An arginine projecting from a helix toward an exposed β-strand was the landmark of the site studied on cyclic pyranopterin monophosphate synthase, an enzyme of molybdenum cofactor biosynthesis. All structures and binding outcomes described here were computed, and should be read as plausible estimates rather than measurements.

Target sequence: MSAAAEPPGQAAGPLSHIDERGAAHMVDVTEKGATRRTAVAAGTFRTSAQVVALISTGGLPKGDALATARLAGIMAAKRTSELIPLCHQLALTGVDVDFTVGESDIDITATVRSTDRTGVEMEALTAVSVAGLTLFDMIKAVDPAARIDDVRVLRKEGGKTGTWVR

Starting binder, 65 residues: DEVYNLNEKDYPGNSKKARLTFDDDGKLKSKEQEFSNDDPDKAEAYAERKKKVVDQTVKDIQKIL

Predicted complex (target, then binder):
Amino acid sequence: MSAAAEPPGQAAGPLSHIDERGAAHMVDVTEKGATRRTAVAAGTFRTSAQVVALISTGGLPKGDALATARLAGIMAAKRTSELIPLCHQLALTGVDVDFTVGESDIDITATVRSTDRTGVEMEALTAVSVAGLTLFDMIKAVDPAARIDDVRVLRKEGGKTGTWVR
Amino acid sequence: DEVYNLNEKDYPGNSKKARLTFDDDGKLKSKEQEFSNDDPDKAEAYAERKKKVVDQTVKDIQKIL
């Protein structure tokens, strides 16, 4: 068995195992297409001017609220398949969680990138949602009426259907 | 490589832009950052606070990579 199935060692990439008969080893990668995928999602954390002032001045005792929410969104994007049962696990090449702070709200924008067979809009939506939950958790003692509004996909790029923009 | 942009615009008119690139081993490959603040009396303190936040974010991302 070992000597007969010997690796020819000359194939490159995913086809690295071509035996003496020229047969592909295990996976026919010619039928798989991975493309660059990008998705952008957004949502709005709505609260009070008092909370926004605390966030902007670093006045919260448990640390910087935006940095903590960003990290939570990044972690959530990478773990979306653990939360959304039909989502495939994807190798992400980038996760941006960005904030624009208004007078009594914070716009959250997540941009997720990968090279894979499926889009990343669910990862972007999950990042926004969990970033919003994290903001709520950090400020709920001050404003228990805060809410996360308008979570939606703004744009997705790549794949067979091309670009979609809201 | 994995790329993370850390952008925010704070009320009242502060901004932070940072871009972190990590290699496939989770090692920081590059860090680019820029801080802007419309209030000149607070600009230096804002930048110093946000630089510390970026440095902590590098460590936190490395733990999850």
């Amino acid at each position: 068995m070992s000597a007969a199935a010997e690796p020819p060692g000359q194939a490159a990439g995913p086809l690295s195992h071509i035996d003496e008969r020229g047969a592909a080893h295990m996976v026919d990668v010619t039928e798989k297409g991975a493309t660059r995928r990008t998705a952008v999602a957004a949502g709005t954390f709505r609260t009070s001017a008092q909370v926004v002032a605390l966030i902007s001045t670093g006045g919260l005792p448990k640390g910087d609220a935006l940095a903590t929410a960003r990290l939570a969104g990044i972690m959530a994007a990478k773990r979306t398949s653990e939360l959304i049962p039909l989502c495939h696990q994807l190798a992400l090449t980038g996760v941006d969680v960005d904030f624009t702070v208004g007078e009594s709200d914070i716009d959250i924008t997540a941009t997720v990138r990968s090279t894979d067979r499926t889009g990343v809009e669910m990862e972007a939506l999950t990042a926004v949602s969990v970033a919003g939950l994290t903001l709520f958790d950090m400020i709920k003692a001050v404003d228990p009426a805060a809410r996360i509004d308008d979570v939606r996909v703004l744009r997705k790029e790549g794949g067979k259907t091309g670009t979609w923009v809201r | 490589d994995e790329v993370y942009n850390l952008n925010e615009k704070d009320y009242p008119g502060n901004s932070k832009k940072a871009r972190l690139t990590f290699d496939d081993d989770g090692k920081l490959k590059s860090k680019e950052q820029e801080f802007s603040n419309d209030d000149p009396d607070k600009a230096e303190a804002y930048a110093e606070r946000k630089k510390k936040v970026v440095d902590q974010t590098v460590k936190d991302i490395q733990k999850i990579l």

The binder's first strand paired with the target strand running from Thr93 to Val101, and its side chains reached the target helix bearing that arginine, Arg70. The binder's own helix lay across the target's Asp64, Leu71 and Met75. In each round, substitutions were made in the incumbent, the best design so far, and the variant was compared with it.

## Round 1: Y4F and K50R

The binder carrying Y4F and K50R was likely far looser than the incumbent. Tyr4, on the binder's first strand, had packed against the target's Ile74, Lys78 and Val95 and hydrogen-bonded to Lys78. Phenylalanine, lacking the hydroxyl, lost that bond and the Val95 contact. On the binder helix, Lys50 had formed a salt bridge with the target's Asp64, whereas Arg50 sat near the like charge of Arg70. The binder's Tyr11 also shed some packing. Either substitution could have been responsible, and both were discarded.

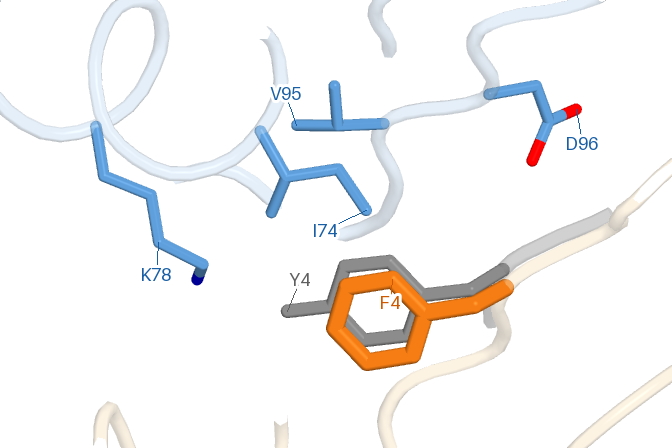
Y4F is shown with the old side chain gray, the new one orange, and the target's Ile74, Lys78, Val95 and Asp96 blue. Here and below, any dashes link polar atoms that lie close in one sampled model; the text follows the consensus of the predictions, so the two can differ.

## Round 2: Y11H

Relative to the incumbent, Y11H was predicted to weaken the association. Tyr11, in the loop after the first strand, had rested on the target's Val52, Val101, Gly102 and Glu103, with a backbone hydrogen bond to Ser56. Histidine made no lasting contact, presumably because its smaller, more polar ring covered this patch poorly.

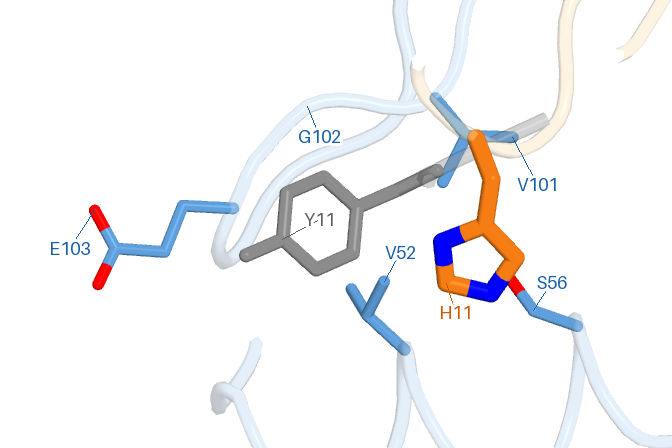
Y11H is shown with the target's Val52, Ser56, Val101, Gly102 and Glu103.

## Round 3: K16P

The computed effect of K16P on binding was strongly unfavorable. Lys16, on the binder's second strand, had lain close to the target's similarly charged Arg70. Proline removed that charge, yet the variant could not be placed reliably on the target. Its restricted backbone and missing amide hydrogen probably disturbed the binder's sheet.

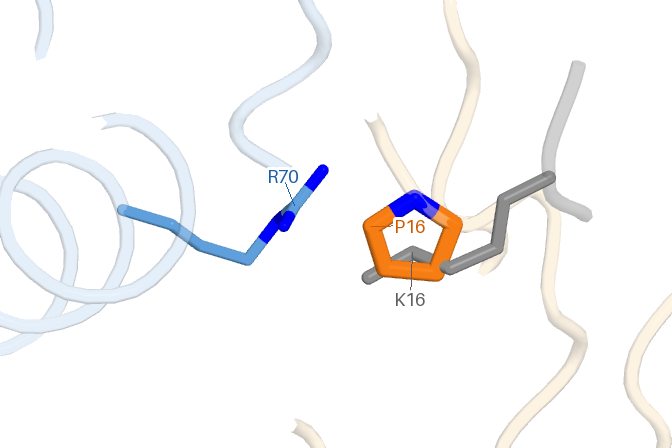
K16P, laid onto the earlier design's pose, is shown with the target's Arg70.

## Round 4: V3L

Computationally, the binder carrying V3L bound far less favorably than the incumbent. Val3 had anchored the start of the first strand through backbone hydrogen bonds to the target's Thr93 and Arg113, and with leucine no dependable complex emerged. Leucine can make the same backbone bonds, so the contacts offered no explanation, although valine's greater preference for strands may have mattered.

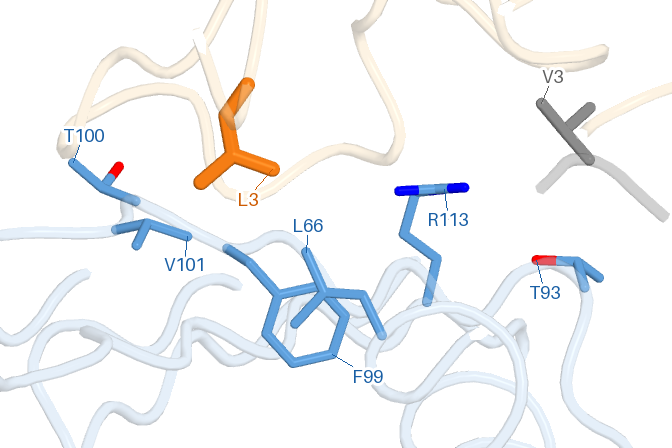
V3L, laid onto the earlier design's pose, is shown with target residues including Thr93 and Arg113.

## Round 5: R49Y

R49Y gave a better binder in the prediction. Arg49, on the binder helix, had formed a salt bridge with the target's Asp64, packed against Thr57 and hydrogen-bonded to the Ser56 backbone. Tyrosine exchanged these for packing and a hydrogen bond on Asp64, while the binder's Glu8 drew near that same acid. The gain was not obvious from the contacts, though a rigid ring may have been less costly to immobilize than arginine. R49Y was carried forward.

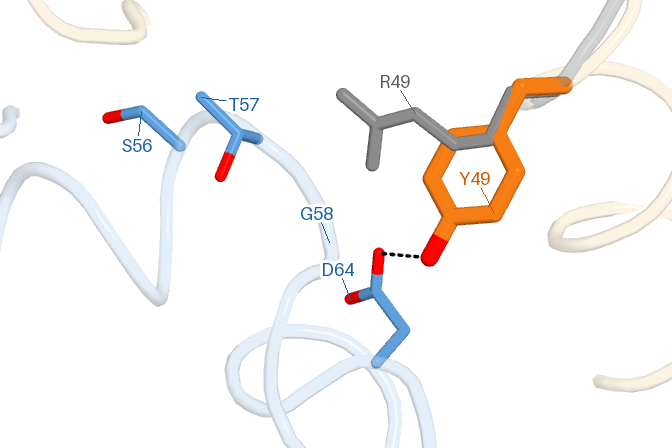
R49Y is shown with the target's Ser56, Thr57, Gly58 and Asp64.

## Round 6: E8W

With E8W, the binder was likely much looser than the incumbent. Glu8, on the first strand, had packed against the target's Leu66 and formed a salt bridge with Arg70, albeit near the negative charge of Asp64. The tryptophan variant had no trustworthy bound structure. The bulky ring may have fitted poorly between the target's helix and strand.

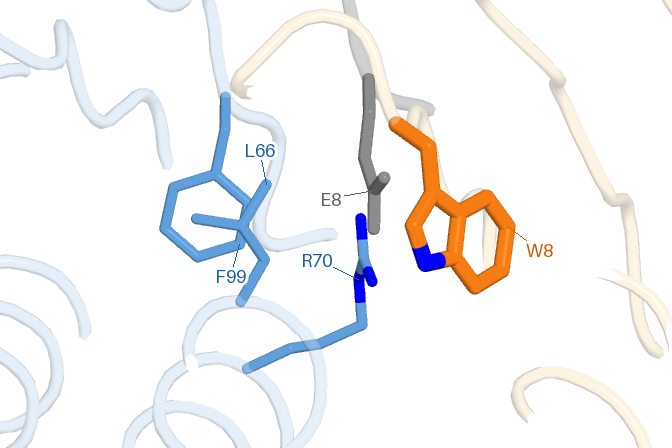
E8W, laid onto the earlier design's pose, is shown with the target's Leu66, Arg70 and Phe99.

## Round 7: E8D

Relative to the incumbent, E8D greatly weakened the modelled association. Aspartate kept the salt bridge with the target's Arg70 but lost the packing on Leu66. It instead lay against Phe99, hydrogen-bonded to that residue's backbone and approached the like charge of Asp98. The binder's neighboring Asn7 lost its backbone pairing with Phe99 and its packing on Asp98. The shorter side chain thus appeared to compete with the strand pairing, and keeping the charge was not enough.

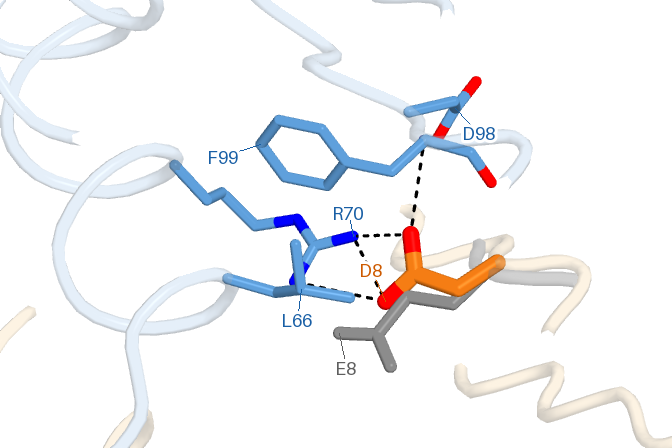
E8D is shown with the target's Leu66, Arg70, Asp98 and Phe99.

## Round 8: V3T and E8V

Together, V3T and E8V had a strongly unfavorable predicted effect on binding. The variant's position on the target was uncertain. Threonine added a hydroxyl where Val3 had paired with the target's Thr93, and valine at position 8 lacked the reach and polarity with which glutamate had engaged Arg70. Their contributions could not be separated.

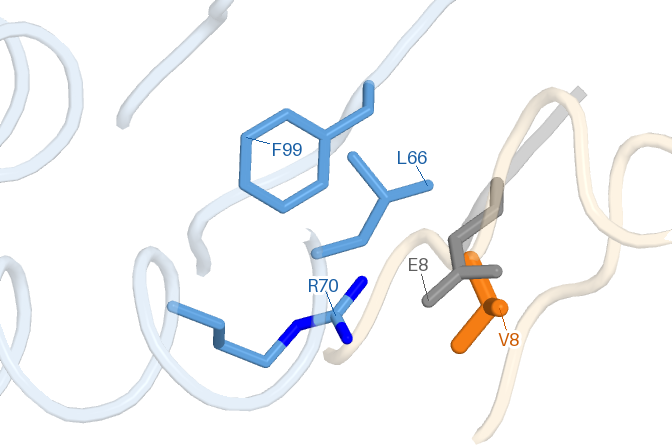
E8V, laid onto the earlier design's pose, is shown with the target's Leu66, Arg70 and Phe99.

## Round 9: Y4L

Computationally, the binder carrying Y4L compared very poorly with the incumbent. Tyr4 had covered the target's Ile74 and Val95 while hydrogen-bonding to Lys78, and leucine yielded no convincing complex. Taken with the less decisive evidence of round 1, this suggested that hydrophobicity alone did not suffice here, and that a ring with a polar tip suited the site.

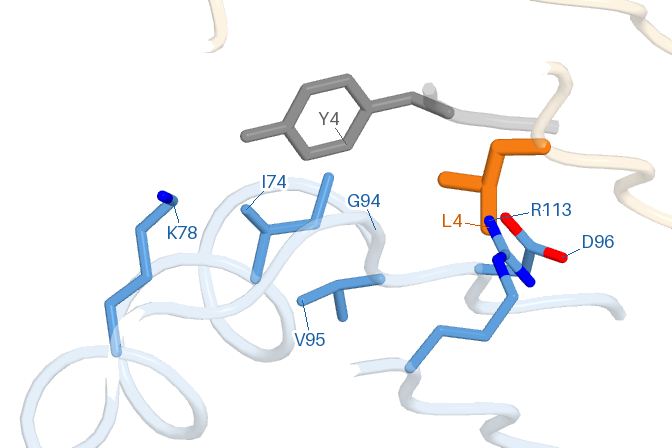
Y4L, laid onto the earlier design's pose, is shown with target residues including Ile74, Lys78 and Val95.

## Round 10: K16M

K16M produced what was expected to be a better binder. Where Lys16 had placed a positive charge beside the target's Arg70, methionine only grazed it, and the binder's Asn7 gained a hydrogen bond to Asp98. The likely benefit was relief of repulsion by a neutral side chain that, unlike proline, was compatible with a strand. K16M joined R49Y in the incumbent.

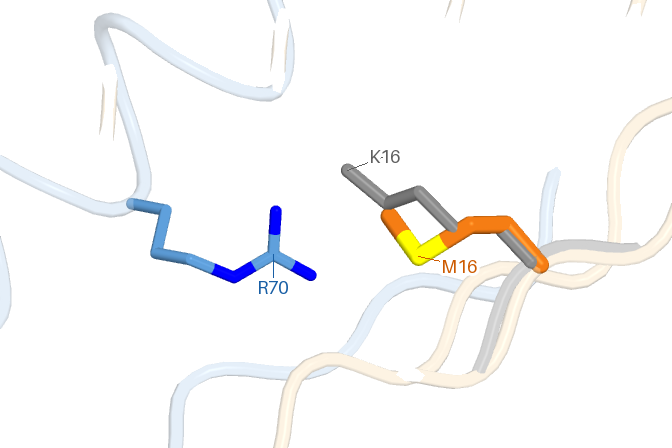
K16M is shown with the target's Arg70.

## Round 11: V53M

The V53M binder was likely on par with the incumbent in affinity. Methionine packed against the target's Asp64 from the binder helix, as valine had. Elsewhere, the binder's Tyr4 gained packing on Lys78, and Glu8 shifted away from Asp64 and onto Phe99, without net benefit. A longer nonpolar side chain presumably had little to gain against an acid, and Val53 was retained.

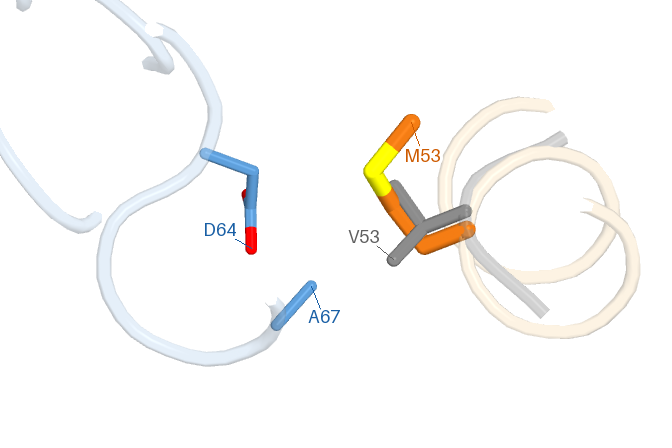
V53M is shown with the target's Asp64 and Ala67.

## Round 12: L6Q

Relative to the incumbent, L6Q was predicted to weaken the association severely. Leu6, midway along the first strand, had packed against the target's Arg70, and with glutamine the binding mode could not be established. Arginine has an aliphatic stem beneath its charged head, which leucine may have covered better than a polar amide could.

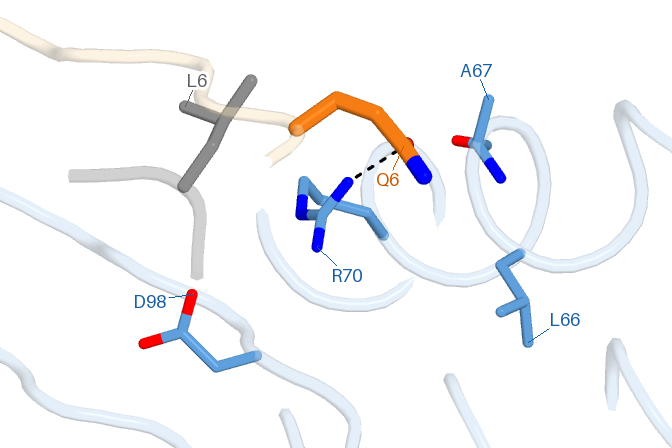
L6Q is shown with the target's Leu66, Ala67, Arg70 and Asp98.

## Round 13: E2Q

The computed effect of E2Q on binding was neutral. Glu2, at the start of the first strand, had formed a salt bridge with the target's Lys78 and packed against Thr93. Glutamine preserved the packing and hydrogen-bonded to Lys78, suggesting that a polar partner served about as well as a charged one. Glu2 remained in place.

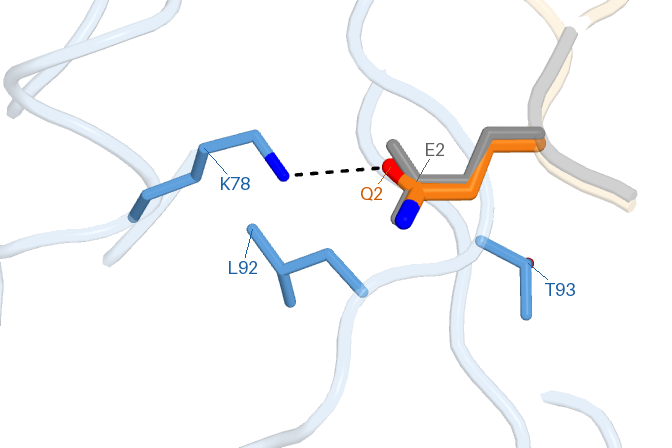
E2Q is shown with the target's Lys78, Leu92 and Thr93.

## Round 14: L6F and E8R

Computationally, the binder carrying L6F and E8R bound much less favorably than the incumbent. Both original residues had touched the target's Arg70, and the variant found no reliable placement. Phenylalanine may have been too bulky at position 6, while arginine at position 8 would have turned attraction to Arg70 into repulsion. Neither effect was isolated.

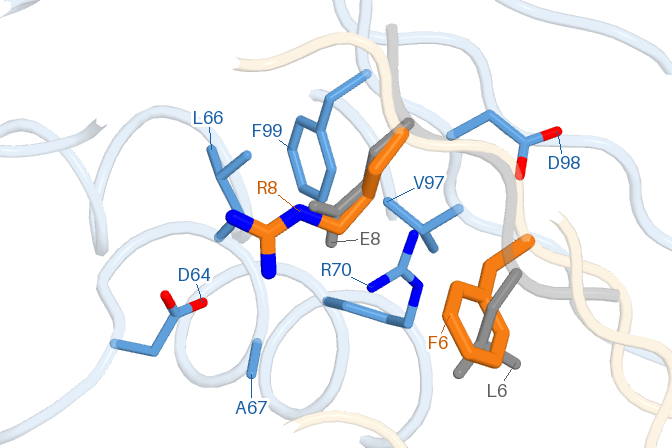
E8R and L6F, laid onto the earlier design's pose, are shown with target residues including Asp64, Leu66, Arg70 and Phe99.

## Round 15: L6K

L6K made for a far worse predicted binder. No credible bound arrangement was obtained when lysine replaced the leucine lying against the target's Arg70. Charge repulsion may have contributed, but neutral glutamine had also fared badly, so the loss of a compact nonpolar side chain was the more general explanation.

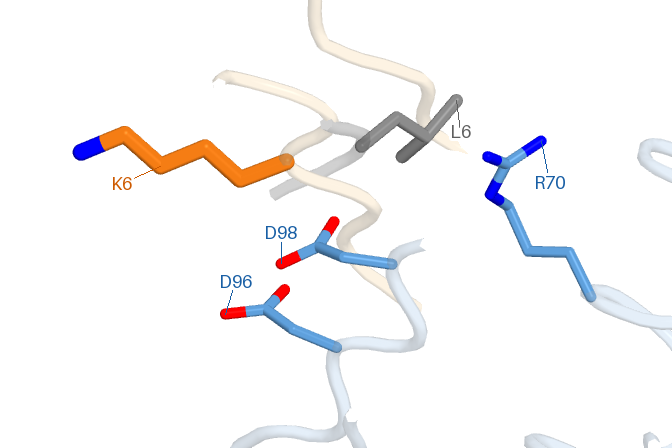
L6K is shown with the target's Arg70, Asp96 and Asp98.

## Round 16: E8Q and P12K

With E8Q and P12K, the binder was likely tighter than the incumbent. Gln8 kept the packing on the target's Leu66, added Phe99, and replaced the Arg70 salt bridge with a hydrogen bond, leaving no like charge beside Asp64. Neither proline nor lysine at loop position 12 made sustained target contact. Elsewhere in the binder, Tyr4 gained packing on Lys78, Asn7 lost a hydrogen bond to Asp98, and Tyr49 lost its packing on Asp64.

Glutamine plausibly offered glutamate's reach without its repulsion, but Lys12 could have acted through loop conformation or overall charge. The credit belonged to the pair, and both were carried forward.

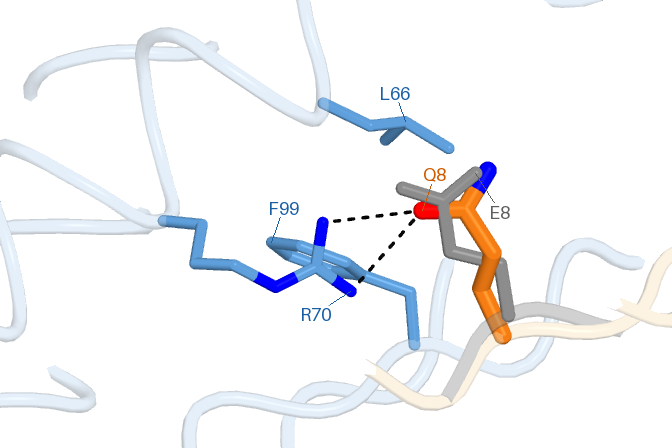
E8Q is shown with the target's Leu66, Arg70 and Phe99.

## Round 17: D1Q

Relative to the incumbent, D1Q left the predicted association essentially unchanged. Both residues merely brushed the target's Thr93 from the binder's N-terminus, and the binder's Tyr4 lost its packing on Lys78 without evident cost. The position was probably too peripheral to matter, and Asp1 was kept.

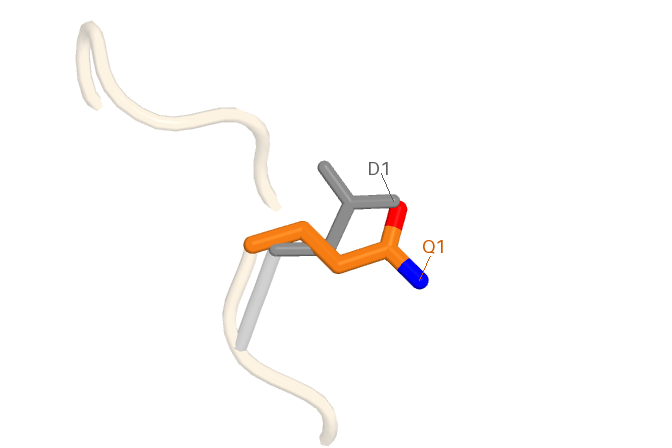
D1Q is shown with no target residue close enough to be drawn.

## Round 18: Q8P

The modelled effect of Q8P on binding was strongly unfavorable. Gln8 had packed against the target's Leu66 and Phe99 and hydrogen-bonded to Arg70, whereas the proline variant could not be positioned with any certainty. Proline lacked that polar reach and probably distorted the strand between binder residues 7 and 9, whose backbones paired with the target.

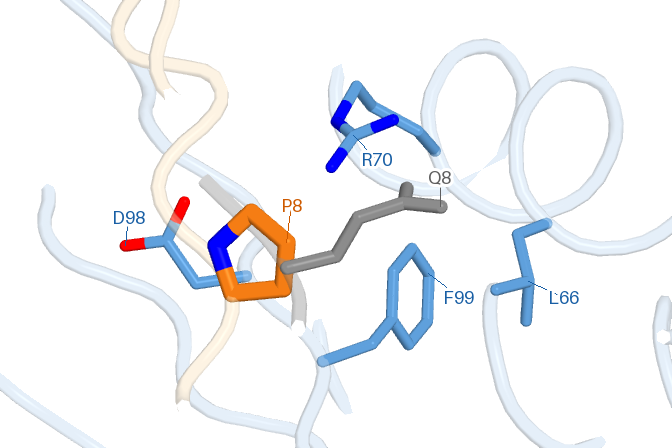
Q8P, laid onto the earlier design's pose, is shown with the target's Leu66, Arg70, Asp98 and Phe99.

## The resulting design and the preferences of the site

The best design was that of round 16, combining E8Q, P12K, K16M and R49Y. It was predicted to bind far better than the starting design, with a confidently modelled interface.

Final sequence: DEVYNLNQKDYKGNSMKARLTFDDDGKLKSKEQEFSNDDPDKAEAYAEYKKKVVDQTVKDIQKIL

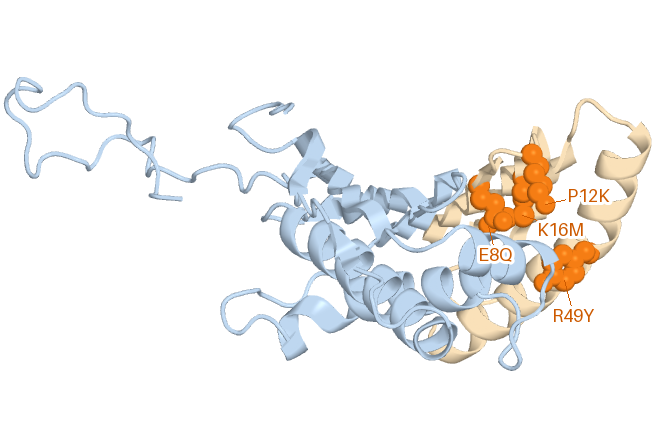
The whole final complex is shown with the target pale blue, the binder pale orange, and the side chains that differ from the start as orange spheres.

The predictions favored a binder that paired with the target's strand through the backbones of residues 3, 5, 7, 9 and 11. Along this edge they preferred valine at position 3, tyrosine at 4 to cover Ile74 and Val95 while bonding to Lys78, and tyrosine at 11 against Gly102 and Glu103. Around the target's Arg70, they favored leucine at 6, neutral methionine at 16, and a slender polar side chain of glutamate's length at 8, with glutamine appearing best, though tested only alongside Lys12.

On the binder helix, the favored design presented Tyr49, Lys50 and Val53 to the target's Asp64, while the untested Asp60, Ile61 and Ile64 packed against the target's Leu71, Ile74 and Met75, respectively. Positions 1, 2 and 53 tolerated the replacements tried. The predictions argued against proline in the binder's strands, positive charge beside Arg70, polar residues at position 6, shorter or bulkier ones at 8, and smaller substitutes for the tyrosines at 4 and 11.